# Mutating a minibinder against eukaryotic translation initiation factor 5A

The target was eukaryotic translation initiation factor 5A from *Anaeramoeba flamelloides*.

Target sequence: MEFKQKELRFFSVGEIIKIQDKLHTICSIKSVKTGKHGNLKCMFIVKDIITCQKSQKMEKSTMVYDHLECKKENYIVYDIDAEYVYLQGKDSELERRQLPSQYNYDSIISQLKKGLTIKMEEYKHQDQIICLLIQNY

Starting minibinder: GRMSISELLQELRALEAEAGYEQEPVIEARRELREYVDALARSRSGRERKRLKRELRRMMERYIEILRRIVEEQRRRRQ

Predicted complex (target, then binder):
Amino acid sequence: MEFKQKELRFFSVGEIIKIQDKLHTICSIKSVKTGKHGNLKCMFIVKDIITCQKSQKMEKSTMVYDHLECKKENYIVYDIDAEYVYLQGKDSELERRQLPSQYNYDSIISQLKKGLTIKMEEYKHQDQIICLLIQNY
Amino acid sequence: GRMSISELLQELRALEAEAGYEQEPVIEARRELREYVDALARSRSGRERKRLKRELRRMMERYIEILRRIVEEQRRRRQ
Repeated sequence: MEFKQKELRFFSVGEIIKIQDKLHTICSIKSVKTGKHGNLKCMFIVKDIITCQKSQKMEKSTMVYDHLECKKENYIVYDIDAEYVYLQGKDSELERRQLPSQYNYDSIISQLKKGLTIKMEEYKHQDQIICLLIQNY
Repeated sequence: GRMSISELLQELRALEAEAGYEQEPVIEARRELREYVDALARSRSGRERKRLKRELRRMMERYIEILRRIVEEQRRRRQ
């Protein structure tokens, strides 16, 4: 896995950022000025890709972080069992992936039984799946 | 003309939602979709994948017909 480094101010929503040896997606980021002549800071919300836990942080805009360049693909979840999530992708291709352990099977199956649309984002780096995230989880 | 795979999937999902996910034909249709994906993952040739896709189409057409009848009956009972 090959990380590149850049300053916080150059990150965008949806990118993968490494903080304290854990990978996160950026949910929001904005610049904040701390007074007339104050340092420029970024206020940002991140979501841990393993636990889905969100946290808000404020750091200098020039703080350097590792990031991972990823391709993102969107899927619709049409079914789930104890082992797999079943996905519909572009061009109506039907696929499956191992169900990530952080997701509650009973909650997902309940939503599907109500006819709700569940969207999933797949992040890949150099053709390796980094994570599968349910949109708005 | 003939519905595309995408149109069949869209129609099937809409009918399943209206009929109710506890309906036996809905449960069966979803199981067959899972079996197709499993078979596709194990397939070893383009010829086998083409055969699986043709079988998928036929299966979806059958369940769409069944579910349309169920939905029609449900709508009549609500009038």

All structures and binding outcomes described here were predicted by computation, not measured.

## L9K, R30N, Y36L and L56M

The binder bearing L9K, R30N, Y36L and L56M was predicted to stick to the target far worse than the starting design. Originally, L9 in helix 1 lay against target Q88 and L94. In helix 2, R30 formed a salt bridge with target D79 and Y36 touched target L94, which L56 in helix 3 grazed. The mutant could not be placed reliably. Putting a charge beside L94 and losing the bridge were both plausible costs, but could not be separated.

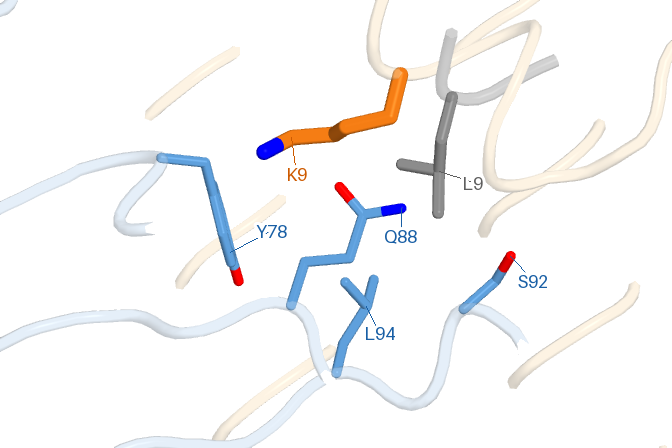
L9K near target Y78, Q88, S92 and L94, with the old side chain gray, the new one orange and target residues blue. In every panel, a dashed line is a polar contact in that particular model; only those that persist from model to model count as bonds in the text.

## E22L

Carrying E22L, the binder was impaired in predicted binding. Loop residue E22 had no lasting contact with the target, and leucine only brushed target K113. Glutamate may have suited the neighborhood of that lysine better, although the contacts did not really explain the loss.

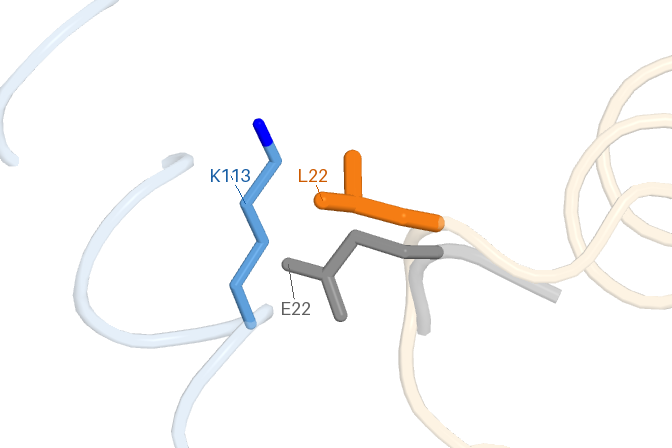
E22L beside target K113.

## K53F

With K53F, the binder was expected to bind much like the starting design, which remained the current lead. K53 in helix 3 had grazed target E93, while phenylalanine found no regular partner. Binder R30 settled closer against target D79, but neither change seemed to matter much.

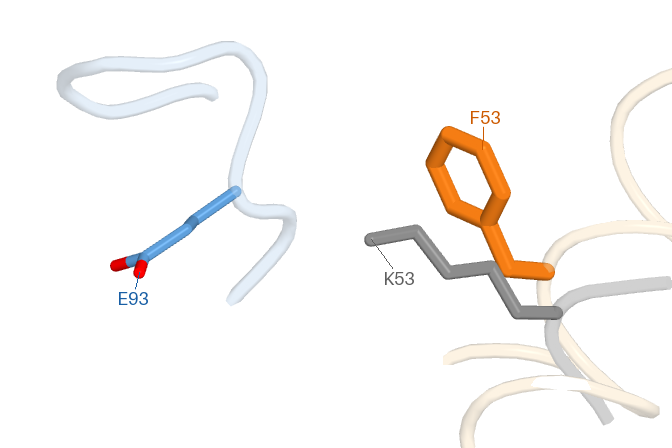
K53F beside target E93.

## R30E

When R30E was made, modelled affinity fell sharply, and no dependable binding position emerged. The mutation put a carboxylate where arginine had paired with target D79, presumably turning attraction into repulsion.

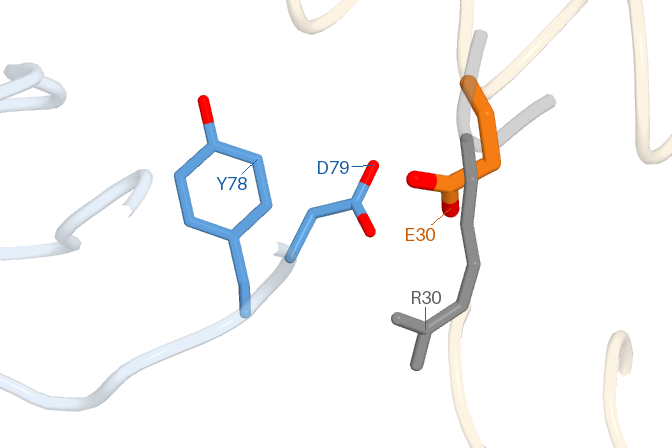
R30E with target Y78 and D79.

## R34I

The R34I mutant was predicted to hold the target less well than the current lead. One turn along helix 2 from R30, R34 had rested against target D79 and Y86 and formed a salt bridge with D79. The mutant's placement was uncertain, but a short, branched hydrocarbon offered neither the reach nor the charge for that bridge.

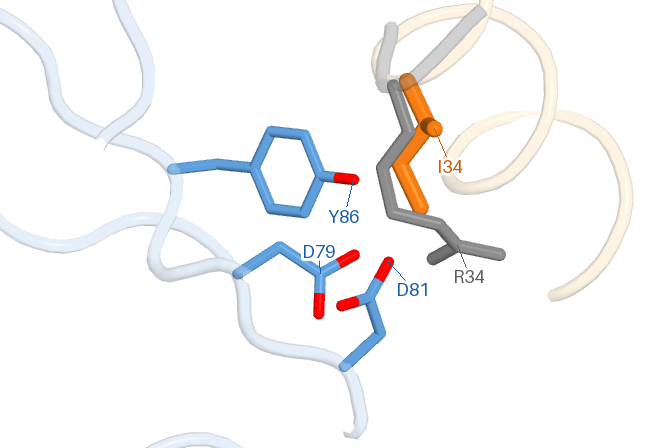
R34I with target D79, D81 and Y86.

## S6G

Carrying S6G, the binder showed improved predicted binding and became the current lead. S6 in helix 1 had hydrogen-bonded to target S92. Glycine did so through its backbone, and binder R30 now also leaned against target D79. Glycine usually costs helix stability, but losing the side chain may have let this helix sit more comfortably against the target loop.

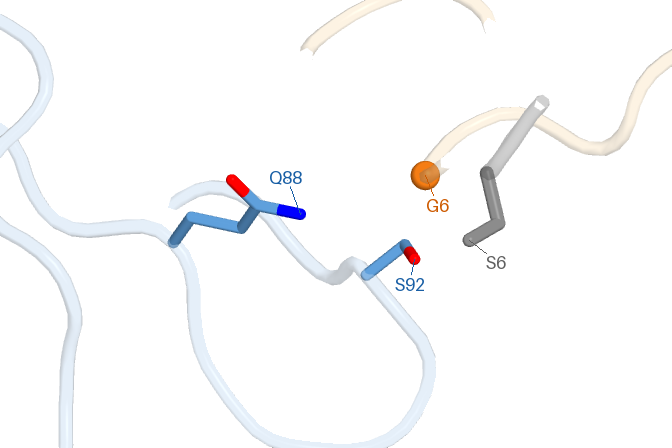
S6G near target Q88 and S92.

## S4T, I5V, L9I and R42E

With S4T, I5V, L9I and R42E, the binder was expected to bind better than the current lead, and all four were carried forward. Loop position 4 stayed clear of the target. V5 in helix 1 kept the contact with target S92, while I9 kept target L94 but let go of Q88.

In helix 2, R42 had lacked a partner, whereas E42 formed a salt bridge with target R96. Nearby, binder A41 met R96, and binder D38 lay against target Y86 and hydrogen-bonded to it. Binder R30 lost its close packing with target D79, and Y36 left target L94. This mutant alone could not show which mutation helped.

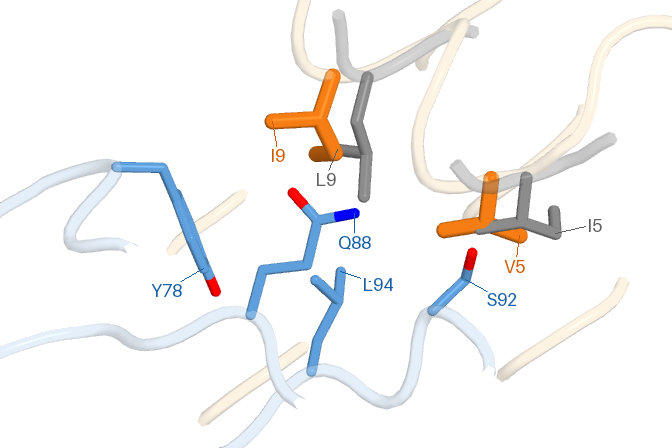
L9I and I5V with target Y78, Q88, S92 and L94.

## I9L

When I9L restored the original leucine, predicted affinity was preserved, and the current lead kept I9. Isoleucine had touched target L94, while leucine lay against target Y78 and Q88. Either isomer apparently served, so L9I was unlikely to explain the earlier gain.

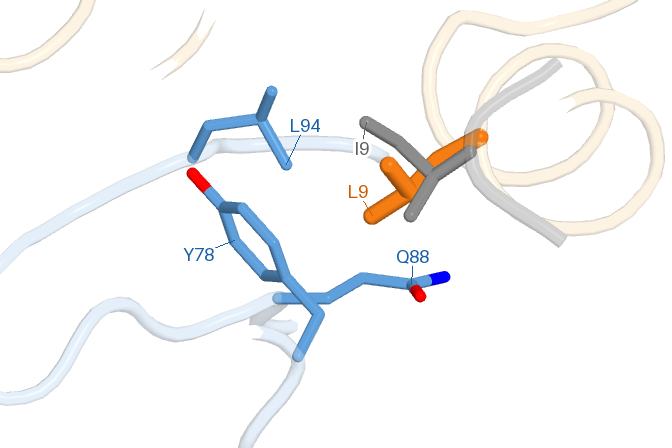
I9L among target Y78, Q88 and L94.

## V5I

The binder bearing V5I, another reversal, was predicted to stick about as well as the current lead, so V5 stayed. Isoleucine kept the contact with target S92 and also reached L94, but its extra carbon brought no evident benefit.

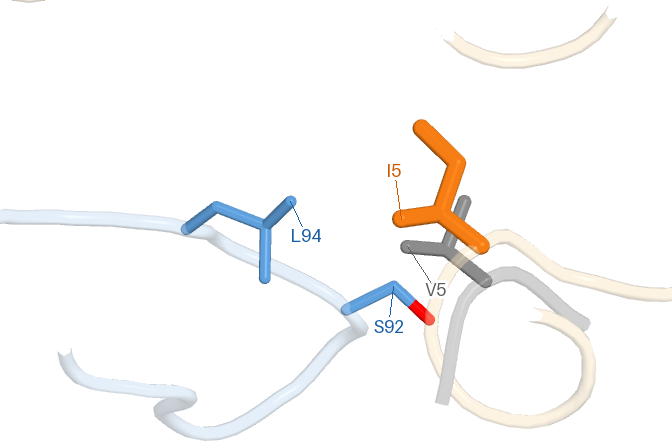
V5I beside target S92 and L94.

## E42R

Carrying E42R, the binder was impaired in modelled binding. Restoring arginine removed the salt bridge to target R96. The contact of binder A41 with R96 went too, as did the hydrogen bond and packing of binder D38 with target Y86. This reversal isolated E42 as a contributor to the earlier gain, probably because an acid opposite R96 steadied this whole stretch of helix 2.

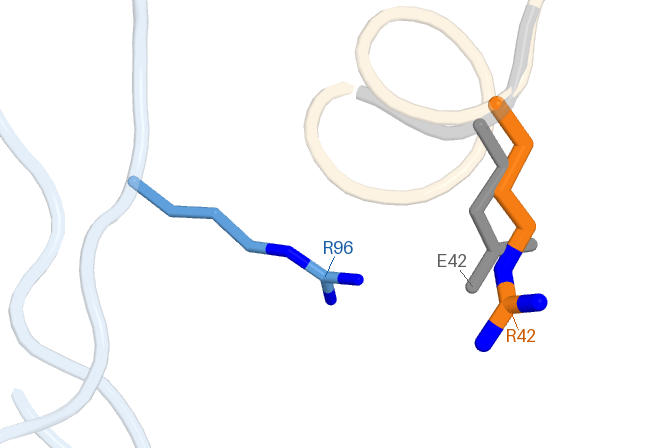
E42R opposite target R96.

## R34S

With R34S, the binder was expected to bind worse than the current lead. Serine still touched target Y86 but lost the bridge and packing with D79, and binder D38 no longer rested against Y86. A small polar residue and a hydrophobic one had now both fallen short here, suggesting that arginine's length and charge mattered.

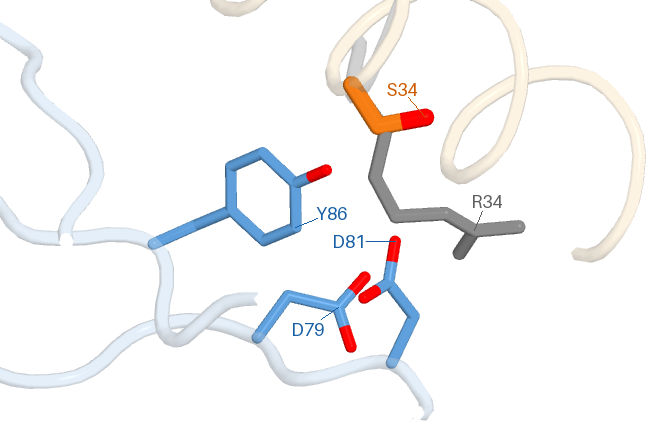
R34S with target D79, D81 and Y86.

## V5I, G6A, I9V and Y21F

When V5I, G6A, I9V and Y21F were combined, predicted affinity held level, and none was adopted. Residue 5 shifted from target S92 to L94, and the backbone hydrogen bond of residue 6 moved from target S92 to Q88. V9 touched target Q88 as well as L94. In the binder's loop, F21 lay against target K113 as tyrosine had, suggesting that the hydroxyl was dispensable. These conservative changes were tolerated together, though small effects could have cancelled.

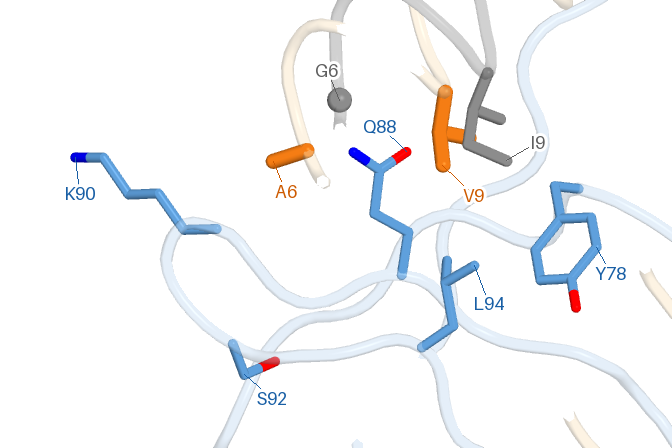
I9V and G6A with target Y78, Q88, K90, S92 and L94.

## E16W

The binder bearing E16W was predicted to stick better and became the current lead. E16 in helix 1 had made no persistent contact, but tryptophan reached target Y78, already a partner of binder L33. The broad indole probably covered more of that aromatic ring. Elsewhere, binder Y21 met target L112, R30 regained its packing with target D79, and R34 added a salt bridge to target D81, so some of the benefit may have been indirect.

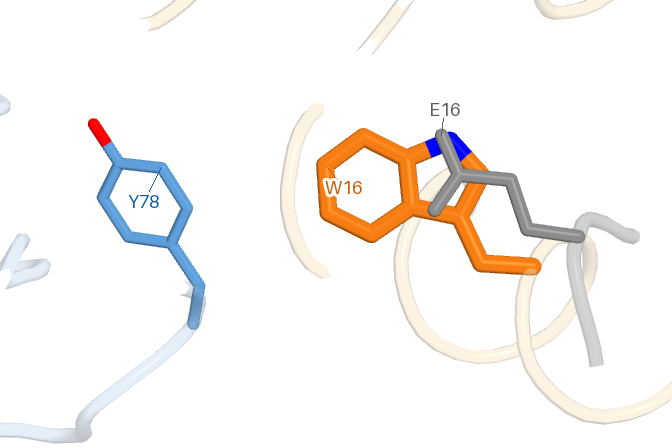
E16W beside target Y78.

## I9L, R13Y, L33R and R34Y

Carrying I9L, R13Y, L33R and R34Y, the binder was severely impaired in predicted binding and had no trustworthy placement. In the current lead, I9, R13 and L33 all lay against target Y78, and R34 bridged to target D79 and D81. I9L had been harmless in an earlier lead. More likely costs were losing those bridges, crowding Y78 with a tyrosine or putting a charge beside its ring, but their shares were unknown.

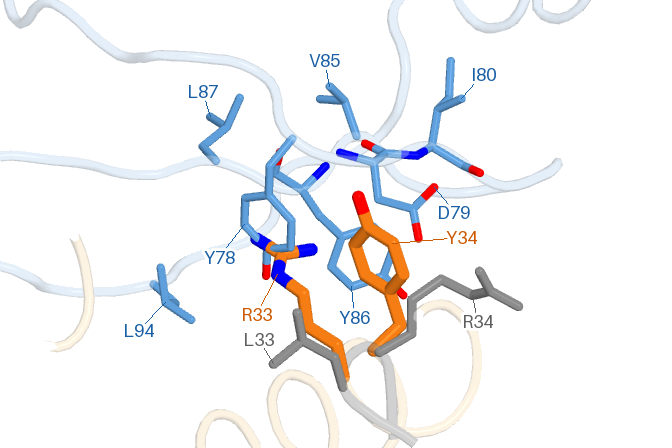
R34Y and L33R laid onto the earlier design's pose, with target Y78, D79, I80, V85, Y86, L87 and L94.

## E24P

With E24P, the binder was expected to bind like the current lead, which stood. Neither residue engaged the target. Position 24 lay at the beginning of helix 2, where proline is often easily accommodated.

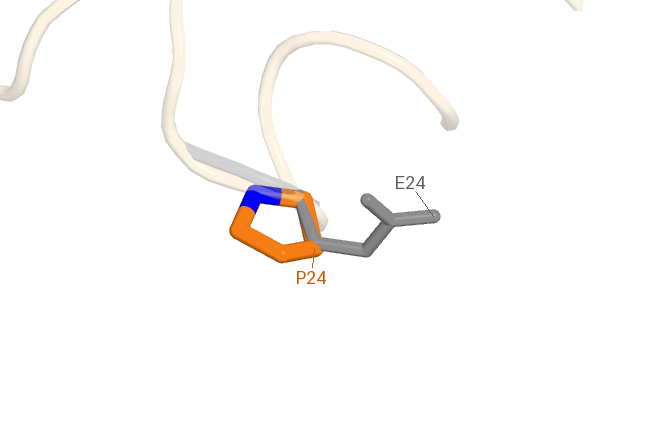
E24P, with no target residue close enough to be drawn.

## A17V

When A17V was made, computed affinity stayed about the same, and A17 was retained. The alanine in helix 1 had skimmed target L112, K113 and G115. Valine sat against G115, while binder R13 met target L112 and hydrogen-bonded to its backbone. The contacts did not explain why these additions brought no gain.

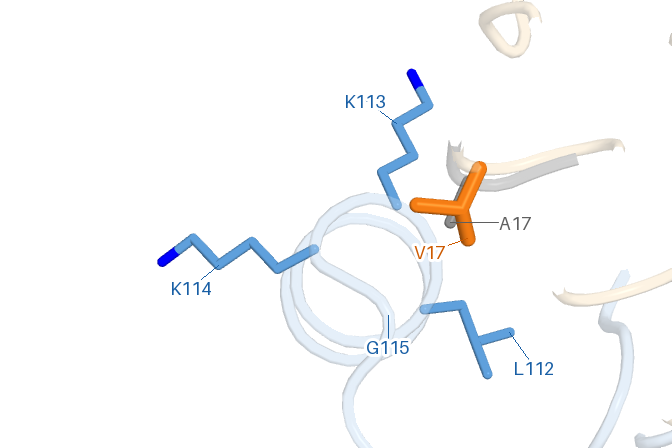
A17V near target L112, K113, K114 and G115.

## Y36L

The Y36L mutant was predicted to stick as well as the current lead and was not taken forward. Y36 had already moved off the target, and leucine stayed off it too, although binder L56 now met target L94. The ring seemed unnecessary in this lead, though that did not establish the same for the starting design.

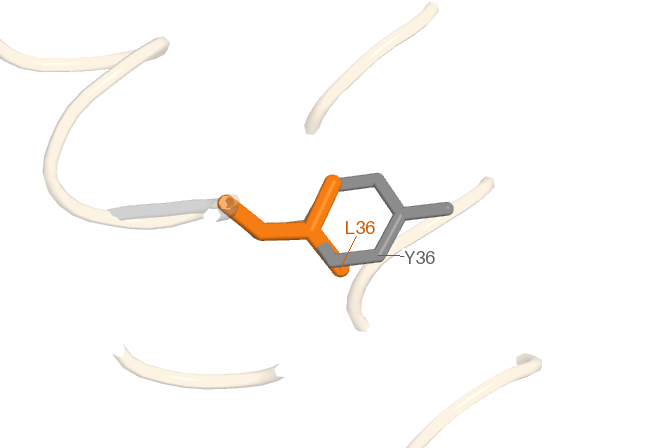
Y36L, with no target residue near enough to be shown.

## G6N, R30K, R34Q and D38L

Carrying G6N, R30K, R34Q and D38L, the binder was greatly impaired in modelled binding. N6 traded the hydrogen bond with target S92 for bonds to Q88 and the G89 backbone. K30 preserved the bridge to target D79, but Q34 lost its bridges to D79 and D81, keeping only Y86. L38 merely grazed target R96, giving up aspartate's salt bridge to it and hydrogen bond to Y86.

Binder Y21, L33 and V37 also came away from target L112, Y78 and Y86, respectively, while binder R49 gained a bridge to target E93. The lost charge pairs at 34 and 38 were the likeliest cause, though no mutation was isolated.

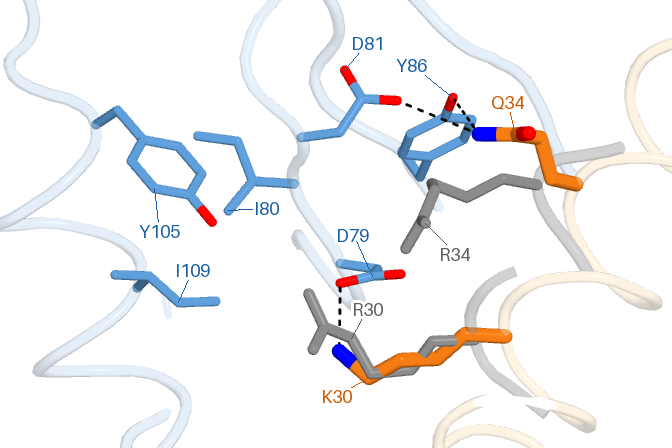
R34Q and R30K with target D79, I80, D81, Y86, Y105 and I109.

## V5L, R30K, L33F and R34E

With V5L, R30K, L33F and R34E, the binder was expected to bind far worse than the current lead, and its position was unresolved. V5 had touched target S92 and L94, and L33 target Y78, so larger residues might have crowded either site. K30 kept a positive charge, but E34 put an acid where arginine had paired with target D79 and D81. Repulsion there fitted the other losses at position 34, without being proven by this combination.

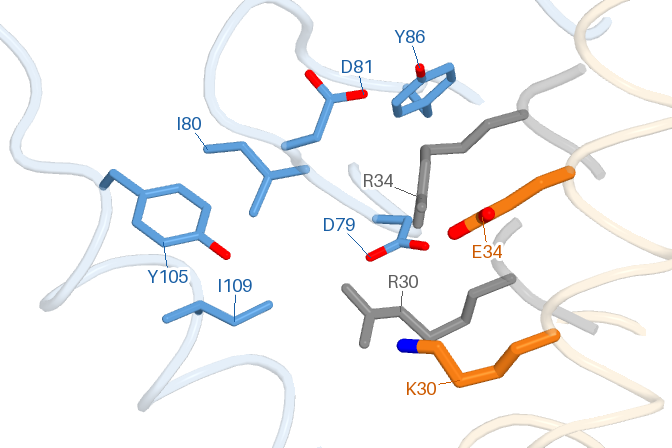
R34E and R30K near target D79, I80, D81, Y86, Y105 and I109.

## What the target wanted from a binder

The best design was the E16W lead, which differed from the start by S4T, I5V, S6G, L9I, E16W and R42E. It was predicted to bind far better than the starting design, with a confidently modelled interface.

Final sequence: GRMTVGELIQELRALWAEAGYEQEPVIEARRELREYVDALAESRSGRERKRLKRELRRMMERYIEILRRIVEEQRRRRQ

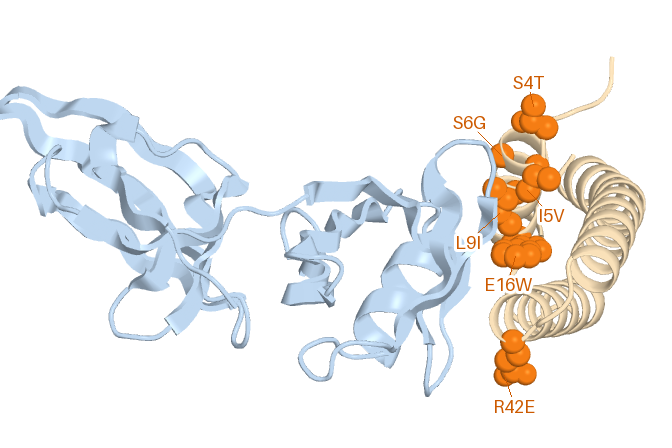
The final complex, with the target pale blue, the binder pale orange and side chains that differ from the start as orange spheres.

The predictions favored matched charges along binder helix 2: arginines at 30 and 34 facing target D79 and D81, and acids at 38 and 42 facing target R96. Single mutations supported R30, R34 and E42, while the case for D38 rested on its contacts and a combined mutant. Lysine could keep the bridge at 30 but was never tested alone.

They also favored nonpolar cover for target Y78 and L94. Tryptophan at binder position 16 joined I9, R13 and L33 around Y78, while binder V5, I9, V37 and M60 met L94. Valine or isoleucine served at 5, and isoleucine or leucine at 9. Glycine was preferred to serine at 6, and an aromatic ring at 21 lay against target K113.

The changes to avoid were an acid at 30, arginine at 42, leucine at 22 and loss of R34, every tested replacement of which, alone or in combination, came with weaker predicted binding. The substitutions tried singly at 17, 24, 36 and 53 made little difference, even when they added contacts.